# Fitting a nanobody to an enterococcal DUF465 protein

A glutamate sits midway along a helical stretch of this target, with an isoleucine and a valine one turn before it and an arginine and a threonine one turn after. It belongs to a DUF465 domain-containing protein from Enterococcus, and the binder is a 123-residue nanobody. Every structure and every change in binding described here comes from a computational model, with nothing measured.

Target sequence: MTTEFEVKMKQLHDKYGNLTLEERKAMRECLRKRYPLTFRRTESLKHDIVRLEAKRTQLELDGKHETDLSEVEKKVLEKKEAFLKLLVEVKKKEERR

Starting nanobody: QVQLQESGGGLVQAGSSLRLACAATGSTSGIYLMGWYRQAPGKQRGMVAIIRSDGAPGYADSVKGRFTISRDNAKNTVYLQMNSLKPEDTATYYCHARMWFSSSYSPGSDQYWGQGTQVTVSS

Here is the predicted structure of the unmutated complex.
């Protein structure tokens, strides 16, 4: 059975797209060079996601923390959506150039 | 489908060093976080070190300054350099990976675990 978290995660990637490793590298360089405020924000979101994912994994390992796990998963989804929205907006700006 | 294979464990004396490696194979393009967890007998598995695909690391307090995690993106391999080993570091060390997304939609398909490698530190 697919979890609610996994369903919502797929919905985000279907809505905002998936980048290959090479596309992610190119996007990161574009952000660093051309969109420095967005770069700082996307890097901050990545760090937030890493911290939340570590907490999620530890809660899963500890077991029986369903409310805490659900709260962390919601935050992961929120941070990933914010990250993906920023990438889409930069992609649109780059296509207009 | 991602498979994780750990290597580099063994029996060493306190104060020695070891280097663990974890190679990821399969559909690896979506991996954004890899790391090491350890479990000693009678304890829960806990985080040791994690690293993003862009190289940003994180460490448990108990290993800061002694362990270093690194990543070779071309090989989809992460390494854990463990220096100044203590008997308290004795554990099974498991490789862990997380995906940005899951294409399979199975429970737990956003993460993968290796089978573990034993590290034993004698005094």

Numbering runs sequentially along each chain, without an antibody scheme. That glutamate, the target's Glu53, initially meets binder Tyr32 and Leu33 from the CDR1 loop and Arg98 from CDR3. CDR2 lies against target Lys46, Val50 and Ala54, and the framework covers target Thr57 and Leu61. Each mutant is made from the incumbent, the best design so far, and compared with it. All mutations are in the binder.

## 1. S104Q and G108K

Ser104 and Gly108, both in CDR3, have no steady contact with the target. Predicted affinity rises, and this mutant becomes the incumbent. Neither new side chain finds a lasting partner, but binder Ser103 gains a hydrogen bond to target Asp14. The benefit may come indirectly, through the shape of the loop.

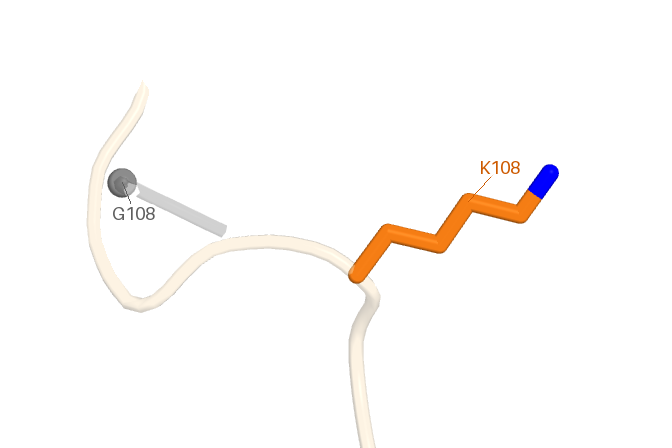
G108K, with no target residue close enough to draw; close-ups show old side chains in gray, new ones in orange and target residues in blue. In every panel, a dashed line is a polar contact in that particular model; the discussion ignores those that don't recur across predictions.

## 2. G58L and S102D

Gly58 in CDR2 only grazes target Val50, while Ser102 in CDR3 brushes target Lys10, His13 and Asp14. The mutant is predicted to bind better, so both mutations stay. Leu58 packs against target Val50 and Arg51, and Asp102 against His13, although binder Met47 loses contacts. Leucine plausibly covers nonpolar surface that glycine leaves bare, but the pair shares the credit.

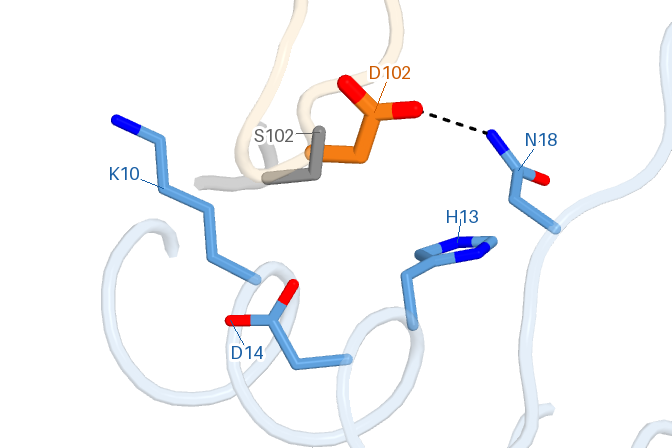
S102D beside target Lys10, His13, Asp14 and Asn18.

## 3. P57D and D110N

Pro57 in CDR2 has no regular partner, whereas Asp110 in CDR3 forms a salt bridge with target Arg56, close to the like-charged Glu60. Predicted affinity falls. Asp57 scarcely reaches the target, and Asn110 only skims Arg56. An amide keeps aspartate's size without its charge, so the lost bridge is a likely cost.

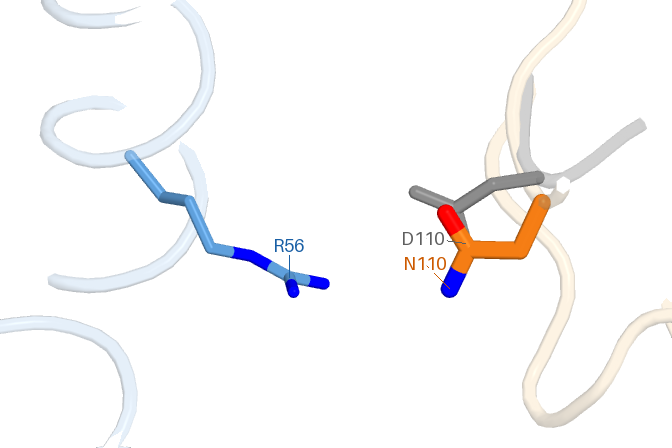
D110N beside target Arg56.

## 4. I50Y and L58F

In CDR2, Ile50 rests on target Val50 and Ala54, and Leu58 on Val50 and Arg51. This mutant is predicted to bind far worse. Tyr50 keeps only Ala54, Phe58 lies on His47 and Val50, and binder Tyr32 and Leu33 lose target Glu53. Two rings may be too bulky here, prying CDR1 away.

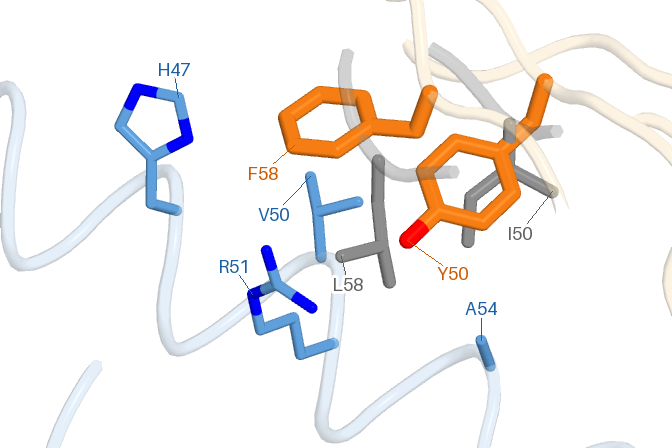
L58F and I50Y with target His47, Val50, Arg51 and Ala54.

## 5. L58F and R98P

Leu58 covers target Val50 and Arg51. Arg98 forms salt bridges with target Glu53 and Glu60 and a hydrogen bond with Thr57, despite the positive Arg56 nearby. Predicted affinity falls steeply. Phe58 adds contact with target His47, but Pro98 hardly touches anything, the binder shifts, and CDR1 leaves Glu53. Proline cannot replace arginine's polar bonds and may also distort the backbone.

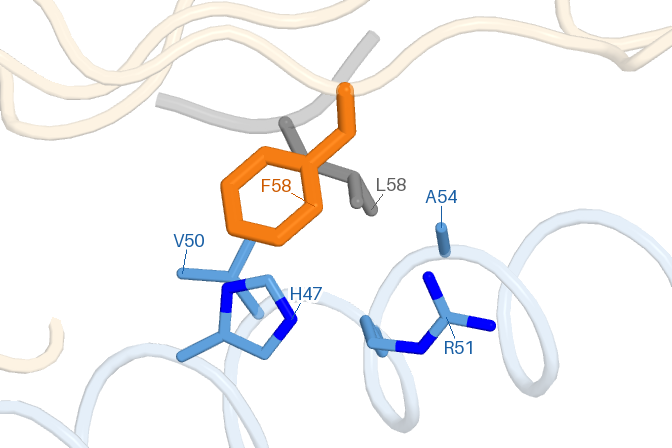
L58F with target His47, Val50, Arg51 and Ala54.

## 6. L58G and Q104S

Both positions revert to their starting residues: Leu58 lies on target Val50 and Arg51, and Gln104 has no steady partner. The result is a large drop in predicted affinity. The nanobody adopts a different pose, with Gly58 glancing off target Leu61 and Ser104 off Arg24. Leucine's packing may help hold the incumbent's orientation.

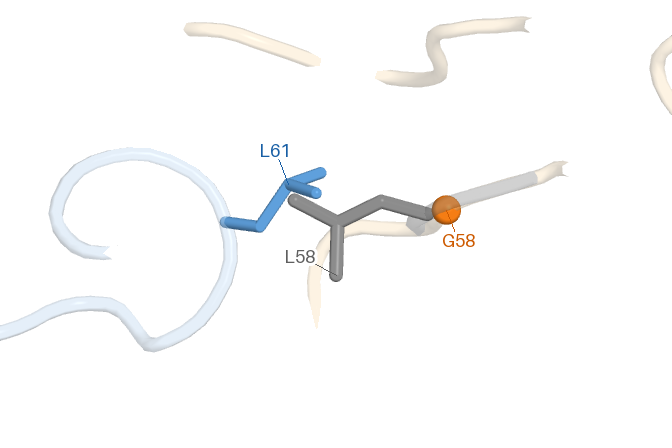
L58G and target Leu61, with the old binder laid onto the new pose.

## 7. A56I and R98Y

Ala56 in CDR2 lightly touches target His47 and Val50, while Arg98 bridges Glu53 and Glu60. The model predicts worse binding. Ile56 makes no lasting contact. Tyr98 packs on target Glu53 and hydrogen-bonds to it and Lys80, but several other CDR3 contacts disappear. A neutral hydroxyl may only partly replace two salt bridges.

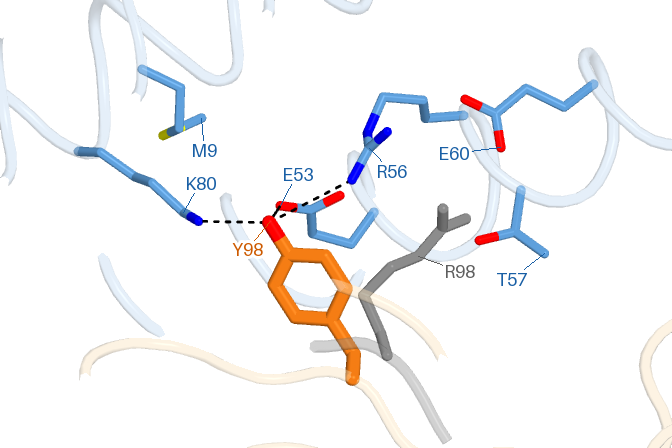
R98Y among target Met9, Glu53, Arg56, Thr57, Glu60 and Lys80.

## 8. L58G and D102G

Leu58 sits against target Val50 and Arg51, and Asp102 against His13. Predicted affinity falls a long way. The pose shifts, Gly58 has no steady contact, Gly102 barely reaches target Lys10, and CDR3 loses hydrogen bonds to Lys10 and Asp14. Glycine removes packing and loosens the backbone, and either effect could hurt.

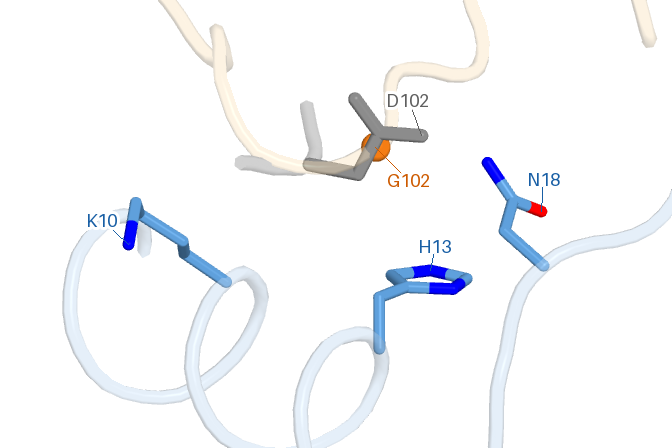
D102G near target Lys10, His13 and Asn18.

## 9. R98S and S106N

Arg98 bonds with target Glu53, Thr57 and Glu60, and Ser106, further along CDR3, hydrogen-bonds to target Lys10. The mutant is predicted to bind worse. Neither replacement keeps a partner, and binder Tyr32 loses Glu53 as the pose moves. Serine is probably too short to reach the glutamates, though the loss at 106 may also count.

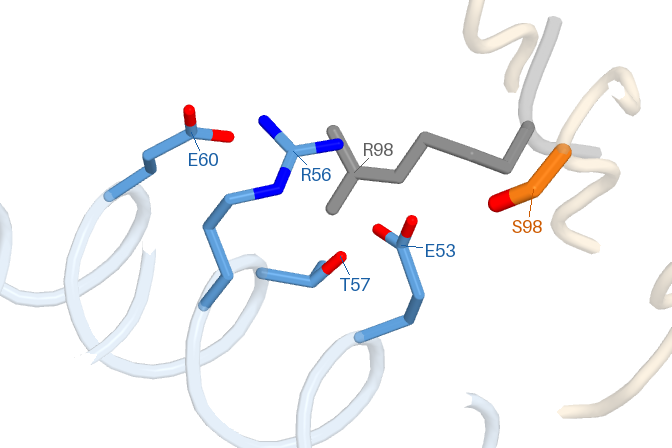
R98S with target Glu53, Arg56, Thr57 and Glu60.

## 10. A56F and R98L

Ala56 skims target His47 and Val50, and Arg98 pairs with Glu53 and Glu60. Predicted affinity is about unchanged, and the incumbent stays. In a shifted pose, Phe56 packs on His47 and Val50, Leu98 packs on Glu53, and CDR1 loses Glu53. New nonpolar contact may offset the missing salt bridges, so arginine is not indispensable in every setting.

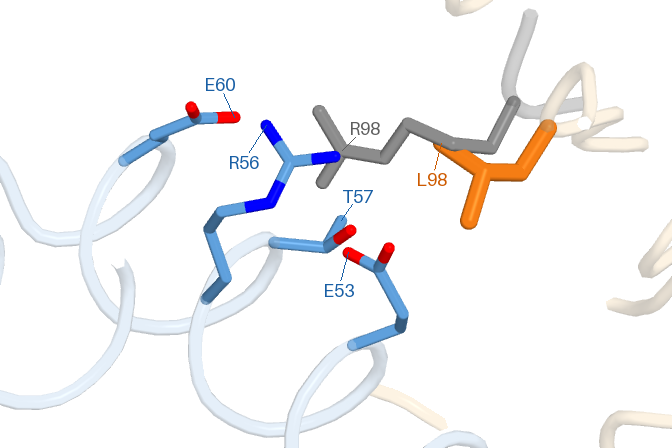
R98L with target Glu53, Arg56, Thr57 and Glu60.

## 11. L58F and D110P

Leu58 contacts target Val50 and Arg51, and Asp110 pairs with target Arg56. Predicted affinity falls. Phe58 keeps both of leucine's partners, but Pro110 has none, the pose shifts, and binder Phe101 and Asp102 lose packing. As with D110N, losing the charge is a plausible cause, though phenylalanine may contribute.

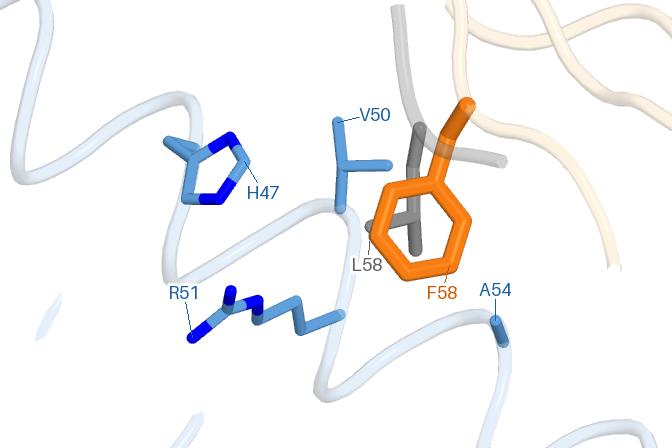
L58F beside target His47, Val50, Arg51 and Ala54.

## 12. R98S and D102E

Arg98 links target Glu53, Thr57 and Glu60, while Asp102 leans on His13. Far worse binding is predicted. Glu102 makes a backbone hydrogen bond with target His13 and packs on Lys80, but Ser98 has no partner and CDR1 slips off Glu53. The drop exceeds that of mutant 9, which also carries R98S, so the accompanying mutation seems to matter.

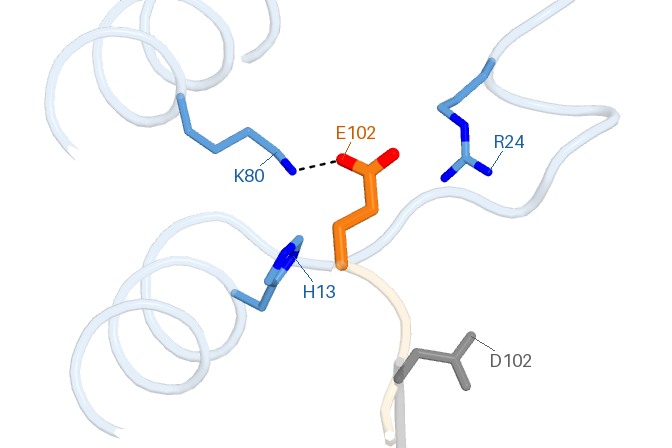
D102E with target His13, Arg24 and Lys80, the old binder laid onto the new pose.

## 13. D54E and D102I

Asp54 in CDR2 forms a salt bridge with target Lys46, and Asp102 packs on His13. Predicted affinity rises, making this the new incumbent. Glu54 trades the bridge for packing on target Arg28, and Ile102 settles against target Phe5, Glu6 and Met9. Binder Tyr32 and Trp100 gain target Ile49, while binder Ile50 loses Val50 and Leu58 loses Arg51. Isoleucine's fit on the largely nonpolar Phe5–Met9 patch is a likely benefit, though neither mutation is tested alone.

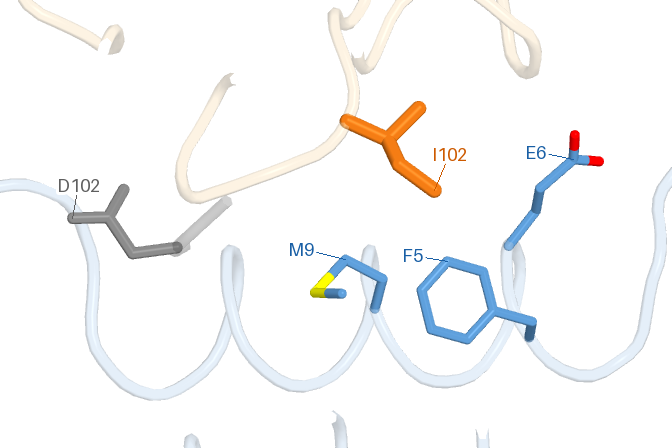
D102I with target Phe5, Glu6 and Met9, the old binder laid onto the new pose.

## 14. M99Q and Q111Y

In CDR3, Met99 grazes target Lys80 and Gln111 hydrogen-bonds to target Glu60. The mutant is predicted to bind much worse. Gln99 has no steady contact, Tyr111 merely packs on Glu60, and the shifted pose brings binder Arg52 near the like-charged target Lys80. The lost hydrogen bond may matter, or methionine may support the loop from within.

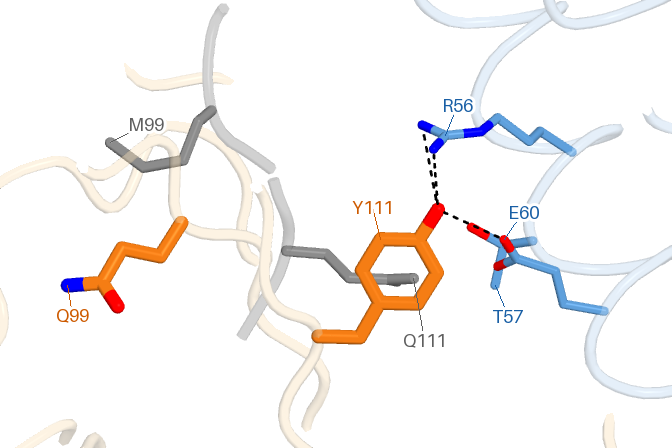
Q111Y and M99Q with target Arg56, Thr57 and Glu60.

## 15. L33I and H96N

Leu33 in CDR1 packs on target Val50 and Glu53, and His96 in CDR3 just reaches Thr57. Predicted affinity declines. Ile33 keeps both partners, Asn96 has none, and a few contacts appear elsewhere. These small changes do not explain the outcome.

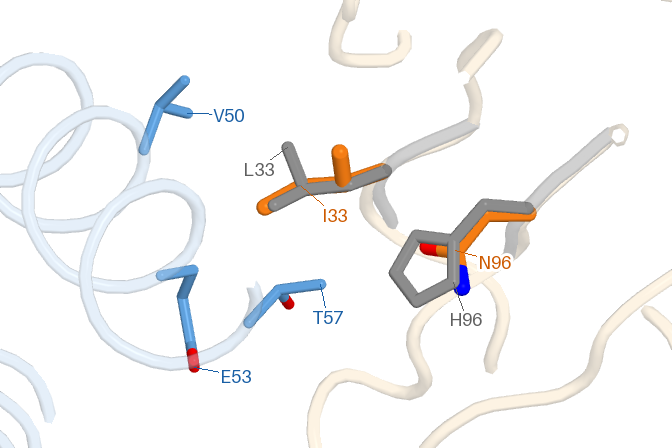
L33I and H96N with target Val50, Glu53 and Thr57.

## 16. M99Q and F101D

Met99 has only a glancing contact with target Lys80, but Phe101 in CDR3 nestles among target Met9, Leu12, His13 and Asn18. Predicted affinity falls sharply. Neither new residue holds the target, and binder Trp100 loses Ile49 and its backbone hydrogen bond to Lys80. A small charged group probably suits this partly nonpolar patch poorly, although M99Q also appears in the heavy loss of mutant 14.

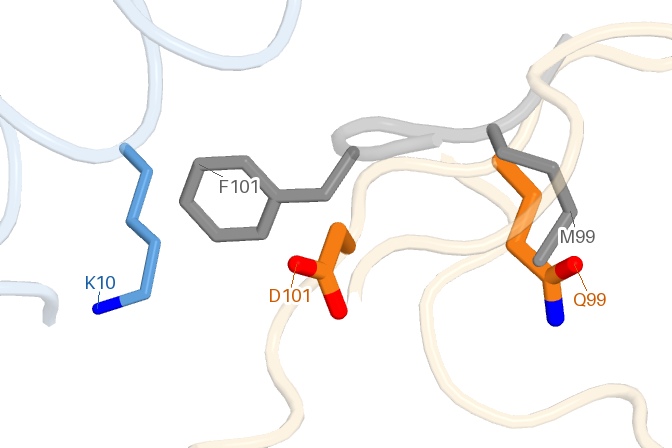
F101D and M99Q with target Lys10, the old binder laid onto the new pose.

## 17. I31P and I102L

Ile31 in CDR1 brushes target Arg24, while Ile102 packs on Phe5, Glu6 and Met9. This mutant is predicted to bind worse. Pro31 skims target Leu21, Leu102 packs on Lys10 instead, and binder Phe101 loses Met9. Leucine is about as hydrophobic as isoleucine, so branching may matter here, unless the proline is responsible.

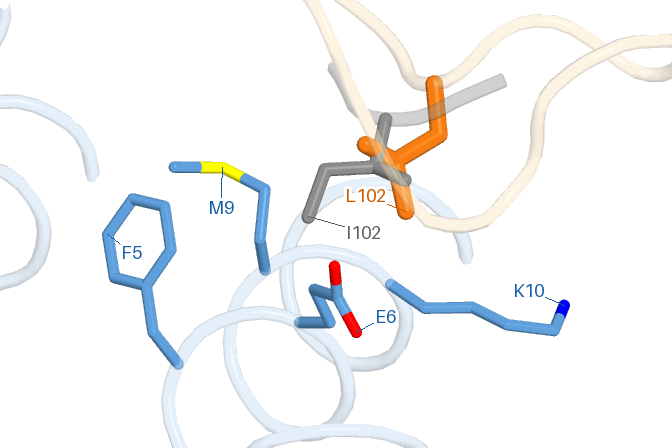
I102L with target Phe5, Glu6, Met9 and Lys10.

## 18. L58D and R98Y

Leu58 rests on target Val50, and Arg98 engages Glu53, Thr57 and Glu60. Predicted affinity plunges. The pose shifts, Asp58 barely meets target Arg51, and Tyr98 packs on and hydrogen-bonds to Glu53 alone. The loss is larger than with R98Y in mutant 7, suggesting an extra cost for charge beside Val50, though the incumbents differ.

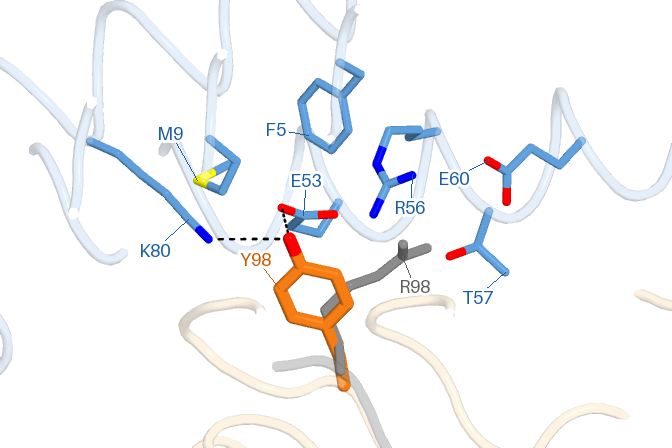
R98Y with target Phe5, Met9, Glu53, Arg56, Thr57, Glu60 and Lys80.

## 19. H96Y and F101N

His96 lightly touches target Thr57, and Phe101 packs among Met9, Leu12, His13 and Asn18. The model predicts far worse binding. Tyr96 still only grazes Thr57, Asn101 has no steady contact, and CDR1 loses packing on target Ile49 and Glu53. Neutral asparagine fares like aspartate, which points to the missing ring more than to charge, though both come with a second mutation.

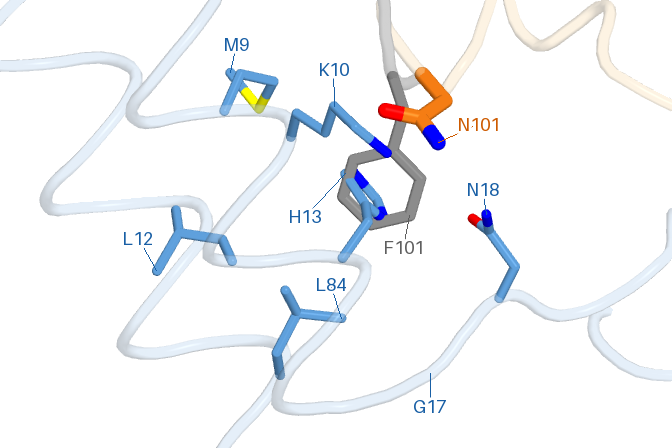
F101N with target Met9, Lys10, Leu12, His13, Gly17, Asn18 and Leu84.

## What this target wants

The best design is mutant 13, which carries D54E, G58L, S102I, S104Q and G108K relative to the start. It is predicted to bind far better than the starting nanobody, with a confidently modelled interface.

Final nanobody: QVQLQESGGGLVQAGSSLRLACAATGSTSGIYLMGWYRQAPGKQRGMVAIIRSEGAPLYADSVKGRFTISRDNAKNTVYLQMNSLKPEDTATYYCHARMWFISQYSPKSDQYWGQGTQVTVSS

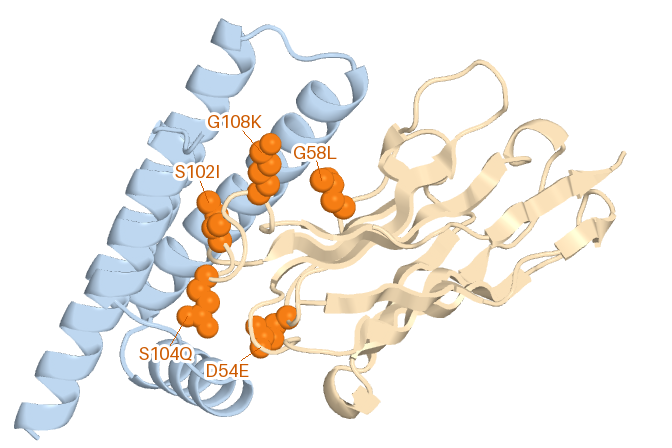
The whole final complex, with the target pale blue, the binder pale orange and side chains that differ from the start as orange spheres.

Because mutations come in pairs, each preference is an inference. The predictions favor nonpolar side chains of the right shape on the target's N-terminal region: Phe101 against Met9, Leu12 and His13, and Ile102 against Phe5 and Met9. Beside them, binder Trp100, which is never varied, reaches target Ile49, Lys80 and Phe83.

Around target Glu53, they favor complementary polar groups: Arg98 bridging Glu53 and Glu60, Asp110 pairing with Arg56, and Tyr32 and Gln111 hydrogen-bonding to Glu53 and Glu60 respectively. Only leucine at 98, together with Phe56, holds level with arginine. Medium aliphatic residues at binder positions 33, 50 and 58 suit the surface around target Val50 and Ala54, while the unvaried framework residues Tyr37, Arg45 and Trp113 cover target Leu61.

The predictions argue against small polar residues at 101; serine, proline or tyrosine at 98; loss of the charge at 110; and glycine, aspartate or phenylalanine at 58. They also favor leaving Met99 and His96 alone, even though both barely meet the target.